Interviewer: The site on this Theileria peptidylprolyl isomerase is mostly helical, mixing greasy side chains with charged ones. How does a nanobody cover the former without stranding the latter away from water?

The target sequence is: MIQLDYAFPEDEEFLKKFEDVKLSTNLNMAIVNYKLNNFNDSIKHCNEVLSDYPDNLKALTRKAMSFMALCKLNEARSILMKILQLDENSEYAKKELERIKQIVTNK

The starting nanobody sequence is: EVQLVESGGGLVQPGGSLRLSCAASGGDANVNSMGWFRQAPGKEREFVAAIASLVGLIAYADSVKGRFTISADNSKNTAYLQMNSLKPEDTAVYYCAKIRGGRYTDWGQGTLVTVSS

Designer: We can follow mutants of the binder, each compared with the baseline, the best design so far. Every structure and every gain, loss or tie is a computed estimate, not a measurement. Numbering runs sequentially along each chain, without an antibody scheme.

Interviewer: Does Leu54 to Trp, in CDR2, make the association less stable?

Designer: Yes, it is predicted to be much less stable. Leucine rests against target Lys44 and Glu48. The mutant has no reliable modelled placement, so contacts cannot explain the loss.

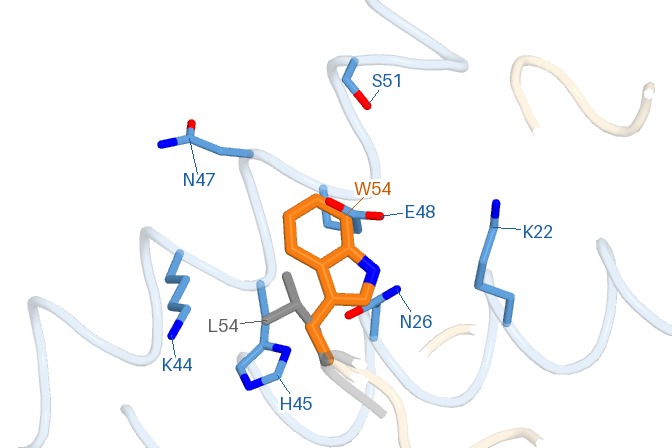
Leu54 to Trp is overlaid on the earlier pose near Lys44 and Glu48, with the old side chain gray, the new one orange and target residues blue. These views use one predicted model apiece and draw its polar contacts as dashes; the text counts only contacts that most of the models share.

Interviewer: Could Val55 to Ile in CDR2, with Gly101 to Lys in CDR3, tighten the hold?

Designer: Yes, the predicted hold is tighter, and both enter the baseline. The larger isoleucine keeps target Thr25, Asn26 and Met29 and adds Lys22. Lys101 retains the backbone hydrogen bond to target Asp52 and lays a positive side chain against that acid. Binder Gly102 also gains a backbone hydrogen bond to target Glu19. Either mutation could be responsible.

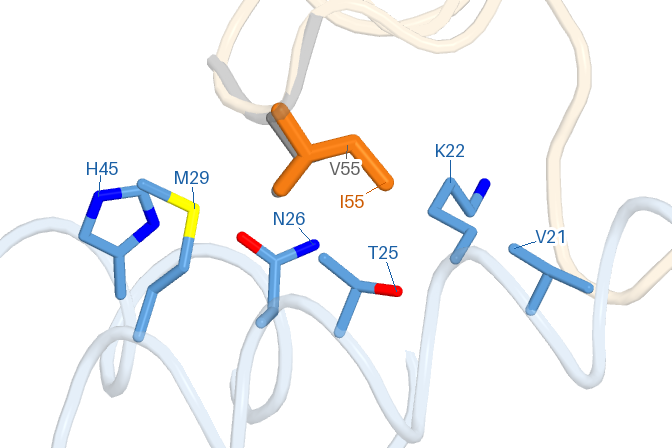
Val55 to Ile is shown with target Lys22, Thr25, Asn26 and Met29.

Interviewer: Does Ala50 to Leu in CDR2, with Arg100 to Ser in CDR3, sacrifice binding strength?

Designer: Yes, predicted strength falls. Leucine adds target Phe14 to alanine's Phe18 contact. Serine hydrogen-bonds to target Asp52, but gives up arginine's salt bridge there and its bond to the Ser51 backbone. Losing that charge may outweigh the extra packing.

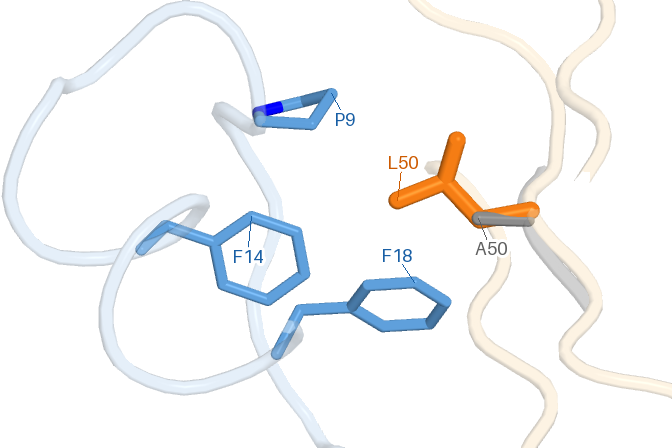
Ala50 to Leu is shown with target Phe14 and Phe18.

Interviewer: Does Ala59 to Val in CDR2, with Tyr104 to Leu in CDR3, help or hurt?

Designer: It is predicted to help, and both are kept. Valine extends from target Phe14 to Phe18, while leucine keeps Leu15 but releases Pro9. The binder resettles, bringing its Arg45, Ile99 and Lys101 against target Leu4, Leu15 and Tyr53, respectively. Better hydrophobic fit may explain the pair's gain.

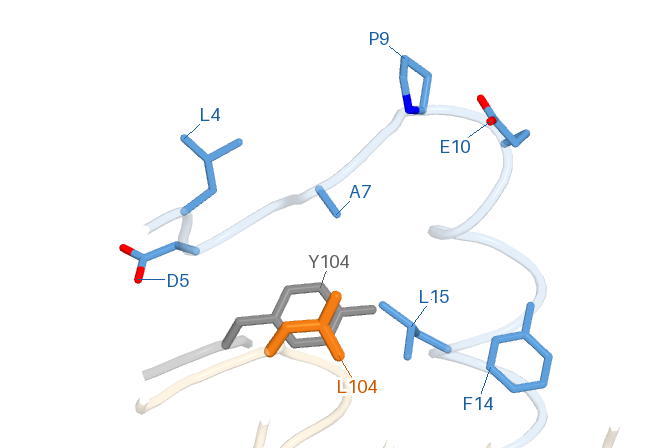
Tyr104 to Leu is shown with target Pro9 and Leu15.

Interviewer: Does Leu54 to Tyr, with Gly102 to Leu, destabilize the complex?

Designer: Yes, sharply, in the prediction. Tyrosine adds target His45. Leu102 touches target Leu15, Lys16 and Glu19 but loses glycine's backbone bond. The binder moves, and its Val59 leaves target Phe14. The added contacts apparently fail to compensate.

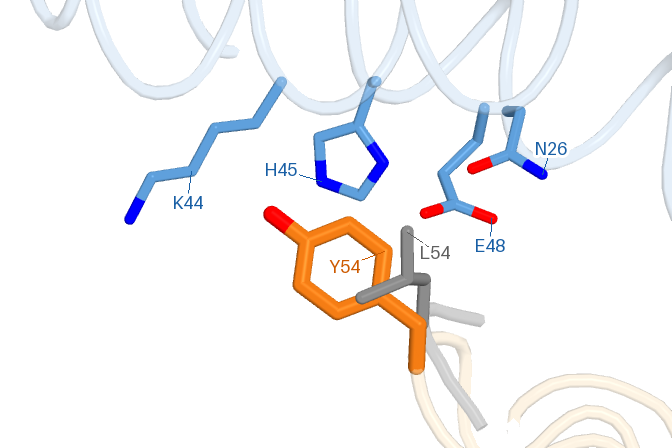
Leu54 to Tyr is shown with target Lys44, His45 and Glu48.

Interviewer: Could Asn32 to Ala in CDR1, with Gly102 to Arg, give a tighter hold?

Designer: No, a far looser one is predicted. Alanine cannot make asparagine's hydrogen bond to target Glu48. Arginine forms a salt bridge with target Asp20, but sits near positive Lys16 and loses the Glu19 backbone bond. Both positions have plausible costs.

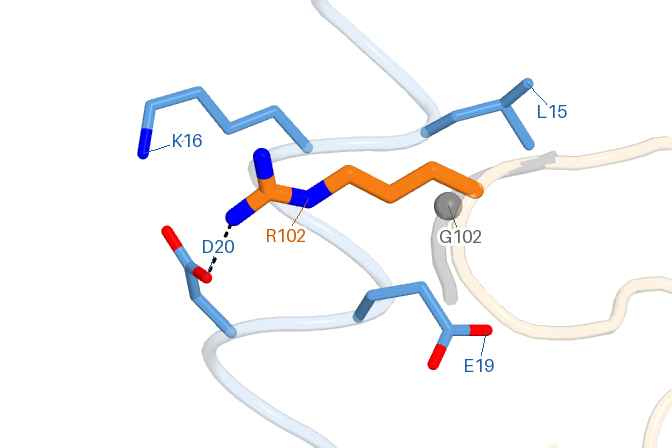
Gly102 to Arg is shown with target Lys16, Glu19 and Asp20.

Interviewer: Does Arg100 to Lys, with Leu104 to Phe, cost binding strength?

Designer: Yes, the model says it does. Lysine touches target Asp52 without the salt bridge, suggesting that arginine's reach and shape matter beyond its charge. Phenylalanine leaves target Leu15 and only grazes Phe8.

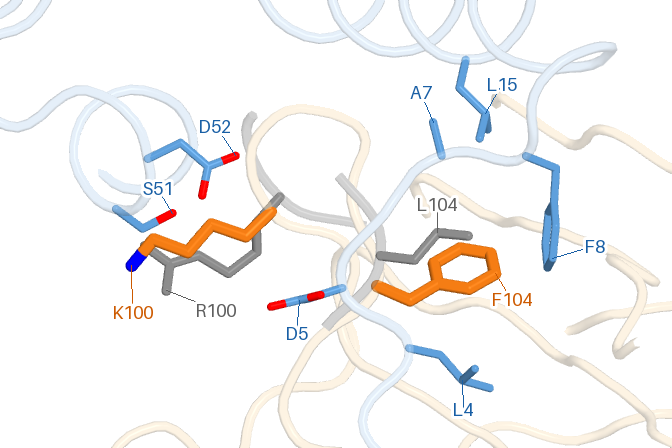
Leu104 to Phe and Arg100 to Lys are shown with target Phe8, Leu15 and Asp52.

Interviewer: Does Leu104 to Val help or hurt?

Designer: Neither, by prediction, so leucine stays. The shorter valine hardly reaches target Leu15, but the binder adjusts, its Leu54 meeting target His45 and its Leu57 meeting Lys22. These gains may offset the losses.

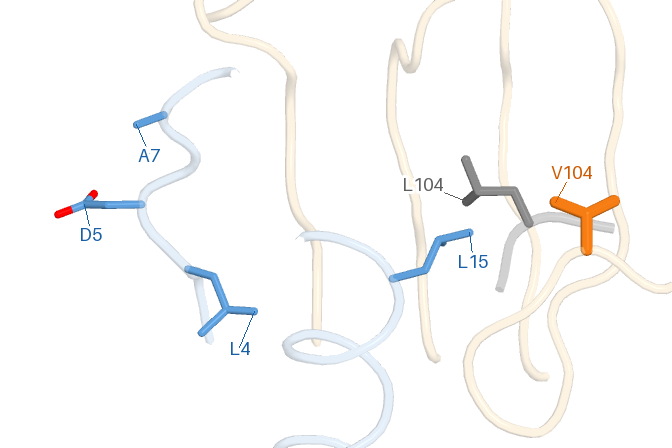
Leu104 to Val is shown with target Leu15.

Interviewer: Does Ile51 to Met, in CDR2, make the association less stable?

Designer: No, it is predicted to be more stable, and methionine joins the baseline. Both side chains merely brush target Phe18, and the repositioned binder loses its Arg45 and Trp107 contacts with target Leu4. The contacts do not explain this gain.

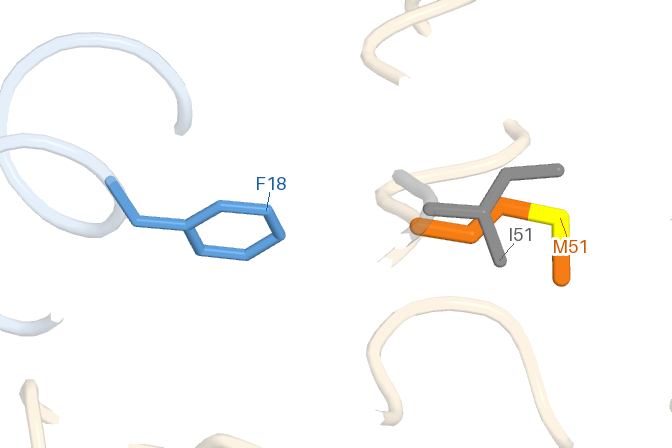
Ile51 to Met is shown with target Phe18.

Interviewer: Could Arg100 to His tighten the hold?

Designer: No, the modelled hold loosens. Histidine, shorter and usually neutral, hydrogen-bonds to target Asp52 but loses the salt bridge and the Ser51 bond. Binder Lys101 also loses the backbone bond it now makes to target Glu19. This lone mutation supports keeping arginine.

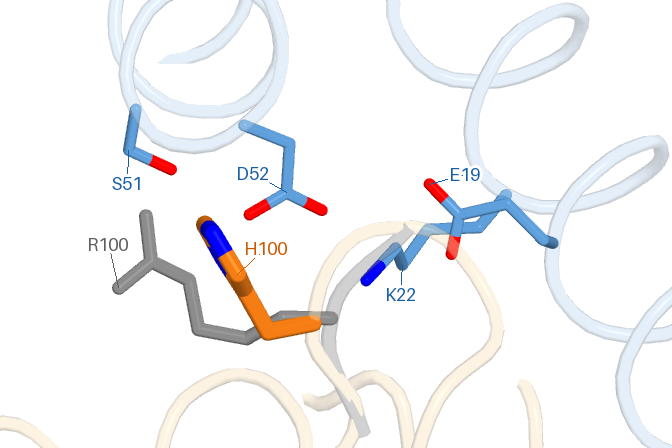
Arg100 to His is shown with target Glu19, Ser51 and Asp52.

Interviewer: Does reverting Met51 to Ile, with Leu54 to His, sacrifice strength?

Designer: Yes, a great deal of predicted strength. Position 51 still just skims target Phe18. Histidine keeps target Lys44 and Glu48 and hydrogen-bonds to the latter, yet binder Lys101 loses its Glu19 bond. Undoing the methionine probably contributes.

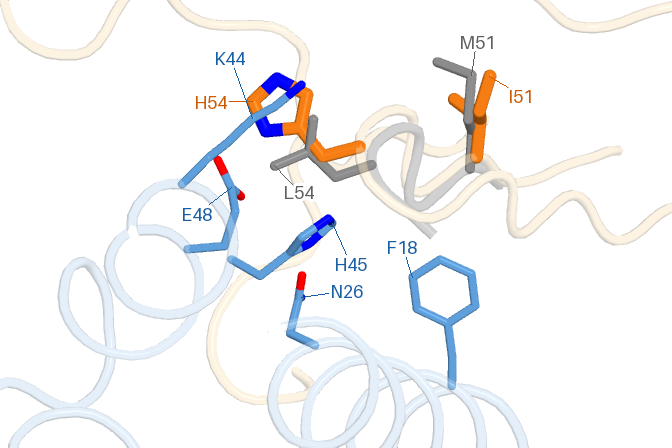
Leu54 to His and Met51 to Ile are shown with target Phe18, Lys44 and Glu48.

Interviewer: Does Ala29 to Phe in CDR1, with Lys101 to Arg, help or hurt?

Designer: It hurts predicted binding. Neither residue at 29 makes lasting contact. Arginine still lies against target Asp52 and Tyr53 but lacks the backbone bond to Glu19, a possible cause.

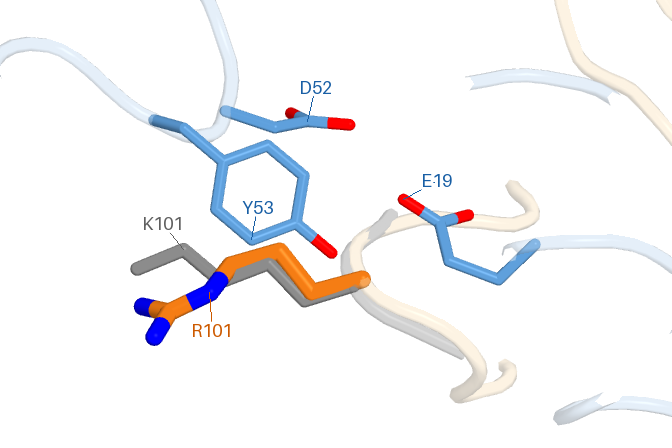
Lys101 to Arg is shown with target Glu19, Asp52 and Tyr53.

Interviewer: Does Leu54 to Ser, with Lys101 to Arg, destabilize the association?

Designer: Yes, computed stability drops. Little serine hydrogen-bonds to target Asn26 but leaves Lys44, and arginine again lacks the Glu19 bond. As the binder moves, its Asn32 and Ser33 lose packing against target Glu48 and Lys22.

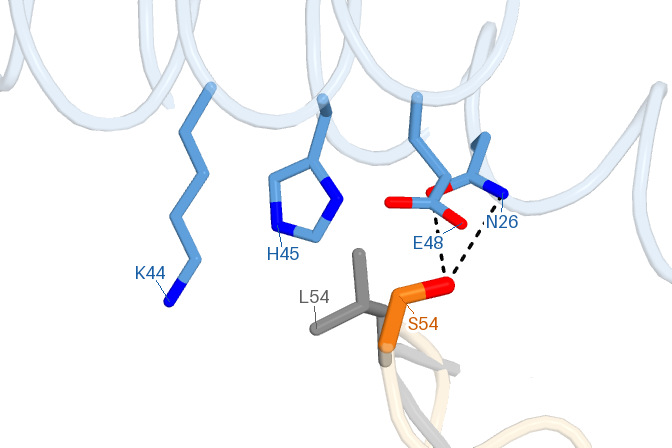
Leu54 to Ser is shown with target Asn26, Lys44 and Glu48.

Interviewer: Could Leu54 to Ile, with Gly102 to Phe, give a firmer hold?

Designer: No, the expected hold is much looser. Isoleucine keeps leucine's partners, whereas phenylalanine trades the backbone bond for side-chain contact with target Lys16 and Glu19. That casts suspicion on position 102 without isolating it.

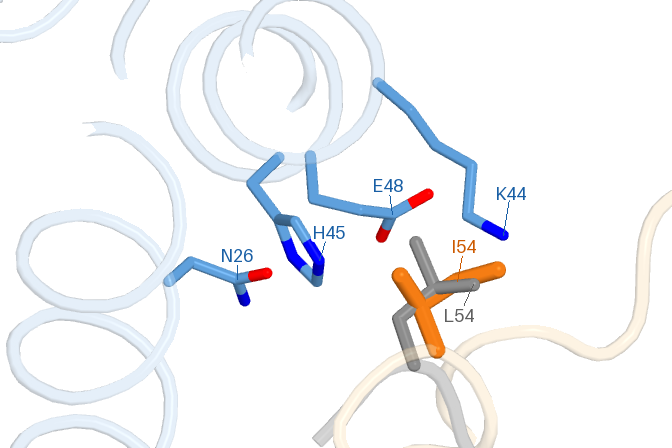
Leu54 to Ile is shown with target Lys44 and Glu48.

Interviewer: Does Asn32 to Gln, with Lys101 to Arg, give up strength?

Designer: Yes, predicted binding weakens. The longer glutamine loses the hydrogen bond to target Glu48, and arginine again misses the Glu19 bond. The binder also slips, its Leu54 and Ile55 leaving target Lys44 and Met29.

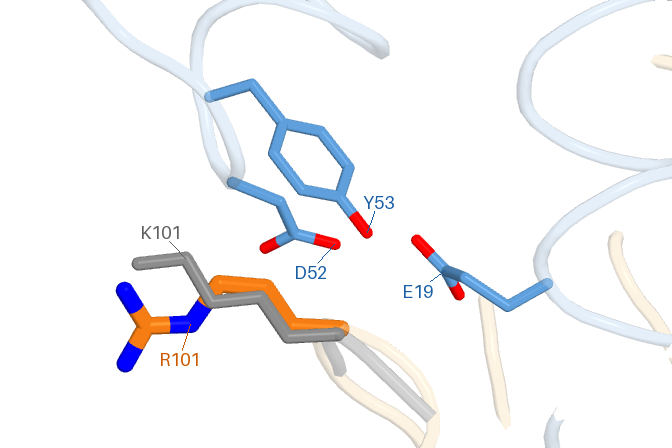
Lys101 to Arg is shown with target Glu19, Asp52 and Tyr53.

Interviewer: Does Ala50 to Leu, with Gly102 to Gln, help or hurt?

Designer: It hurts badly in the model. Leucine adds no partner, since alanine now touches both target Phe14 and Phe18. Glutamine meets target Lys16 and Glu19 but loses the backbone bond, and binder Ile99 loses its own to target Lys22. Backbone positioning seems to suffer.

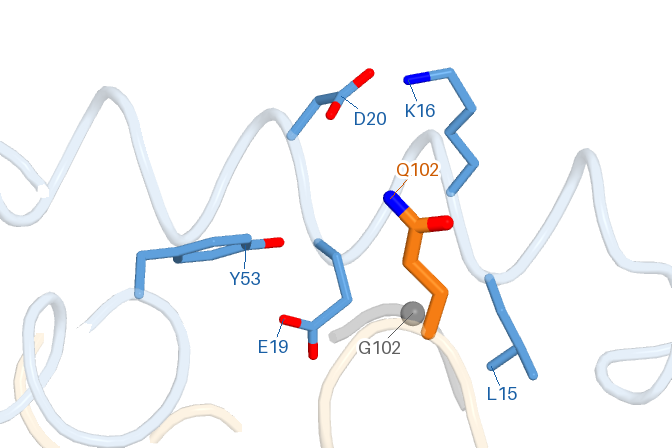
Gly102 to Gln is shown with target Lys16 and Glu19.

Interviewer: Does Leu54 to Trp, with Gly102 to Tyr, make the association less stable?

Designer: Yes, less stable by prediction. Here tryptophan does fit against target Lys44 and Glu48, hydrogen-bonding to the latter, so size alone does not exclude it. Tyrosine hydrogen-bonds to target Asp20, but the loss of the Glu19 backbone bond may matter more.

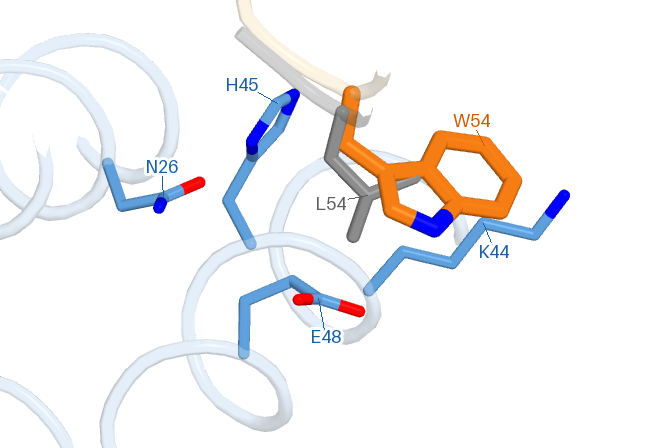
Leu54 to Trp is shown with target Lys44 and Glu48.

Interviewer: Could Ser33 to Pro in CDR1, with Gly102 to Asp, tighten the hold?

Designer: No, the predicted hold is far looser. Proline lacks serine's hydroxyl and loses the hydrogen bond to target Lys22, while neighbouring binder Asn32 releases target Glu48. Aspartate loses the Glu19 bond and scarcely touches target Leu15; nearby acids may repel it.

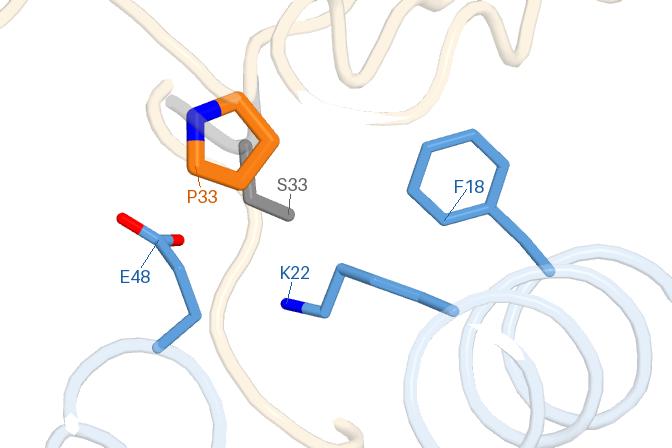
Ser33 to Pro is shown with target Lys22 and Glu48.

Interviewer: Which design comes out best?

Designer: The one combining Val55 to Ile, Gly101 to Lys, Ala59 to Val, Tyr104 to Leu and Ile51 to Met. It is predicted to bind far better than the start, with a confidently modelled interface.

Its sequence is: EVQLVESGGGLVQPGGSLRLSCAASGGDANVNSMGWFRQAPGKEREFVAAMASLIGLIVYADSVKGRFTISADNSKNTAYLQMNSLKPEDTAVYYCAKIRKGRLTDWGQGTLVTVSS

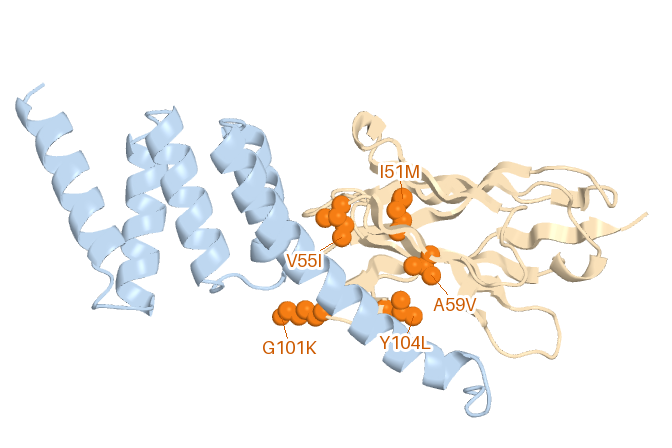
The final complex shows the target in pale blue and the binder in pale orange, with side chains that differ from the start as orange spheres.

Interviewer: What does this target want from a binder?

Designer: The predictions favor hydrophobic cover for target Phe14, Leu15 and Phe18, supplied by binder Phe47, Ala50, Ala52, Leu57, Val59, Ile99 and Leu104, with valine tolerated at 104. They favor Ile55 against target Met29, Leu54 along target Lys44 and Glu48, and Met51 for reasons unclear.

Around that core, they favor precise polar pairings: binder Asn32 with target Glu48, Ser33 with Lys22, Arg100 with Asp52, and the backbones of Lys101 and Gly102 with Glu19.

They argue against replacing binder Arg100 or Leu54, enlarging Ala50, putting arginine at 101 or adding a side chain at 102, though most of that evidence comes from paired mutations. Here, extra contacts are not predicted to pay when they cost established hydrogen bonds.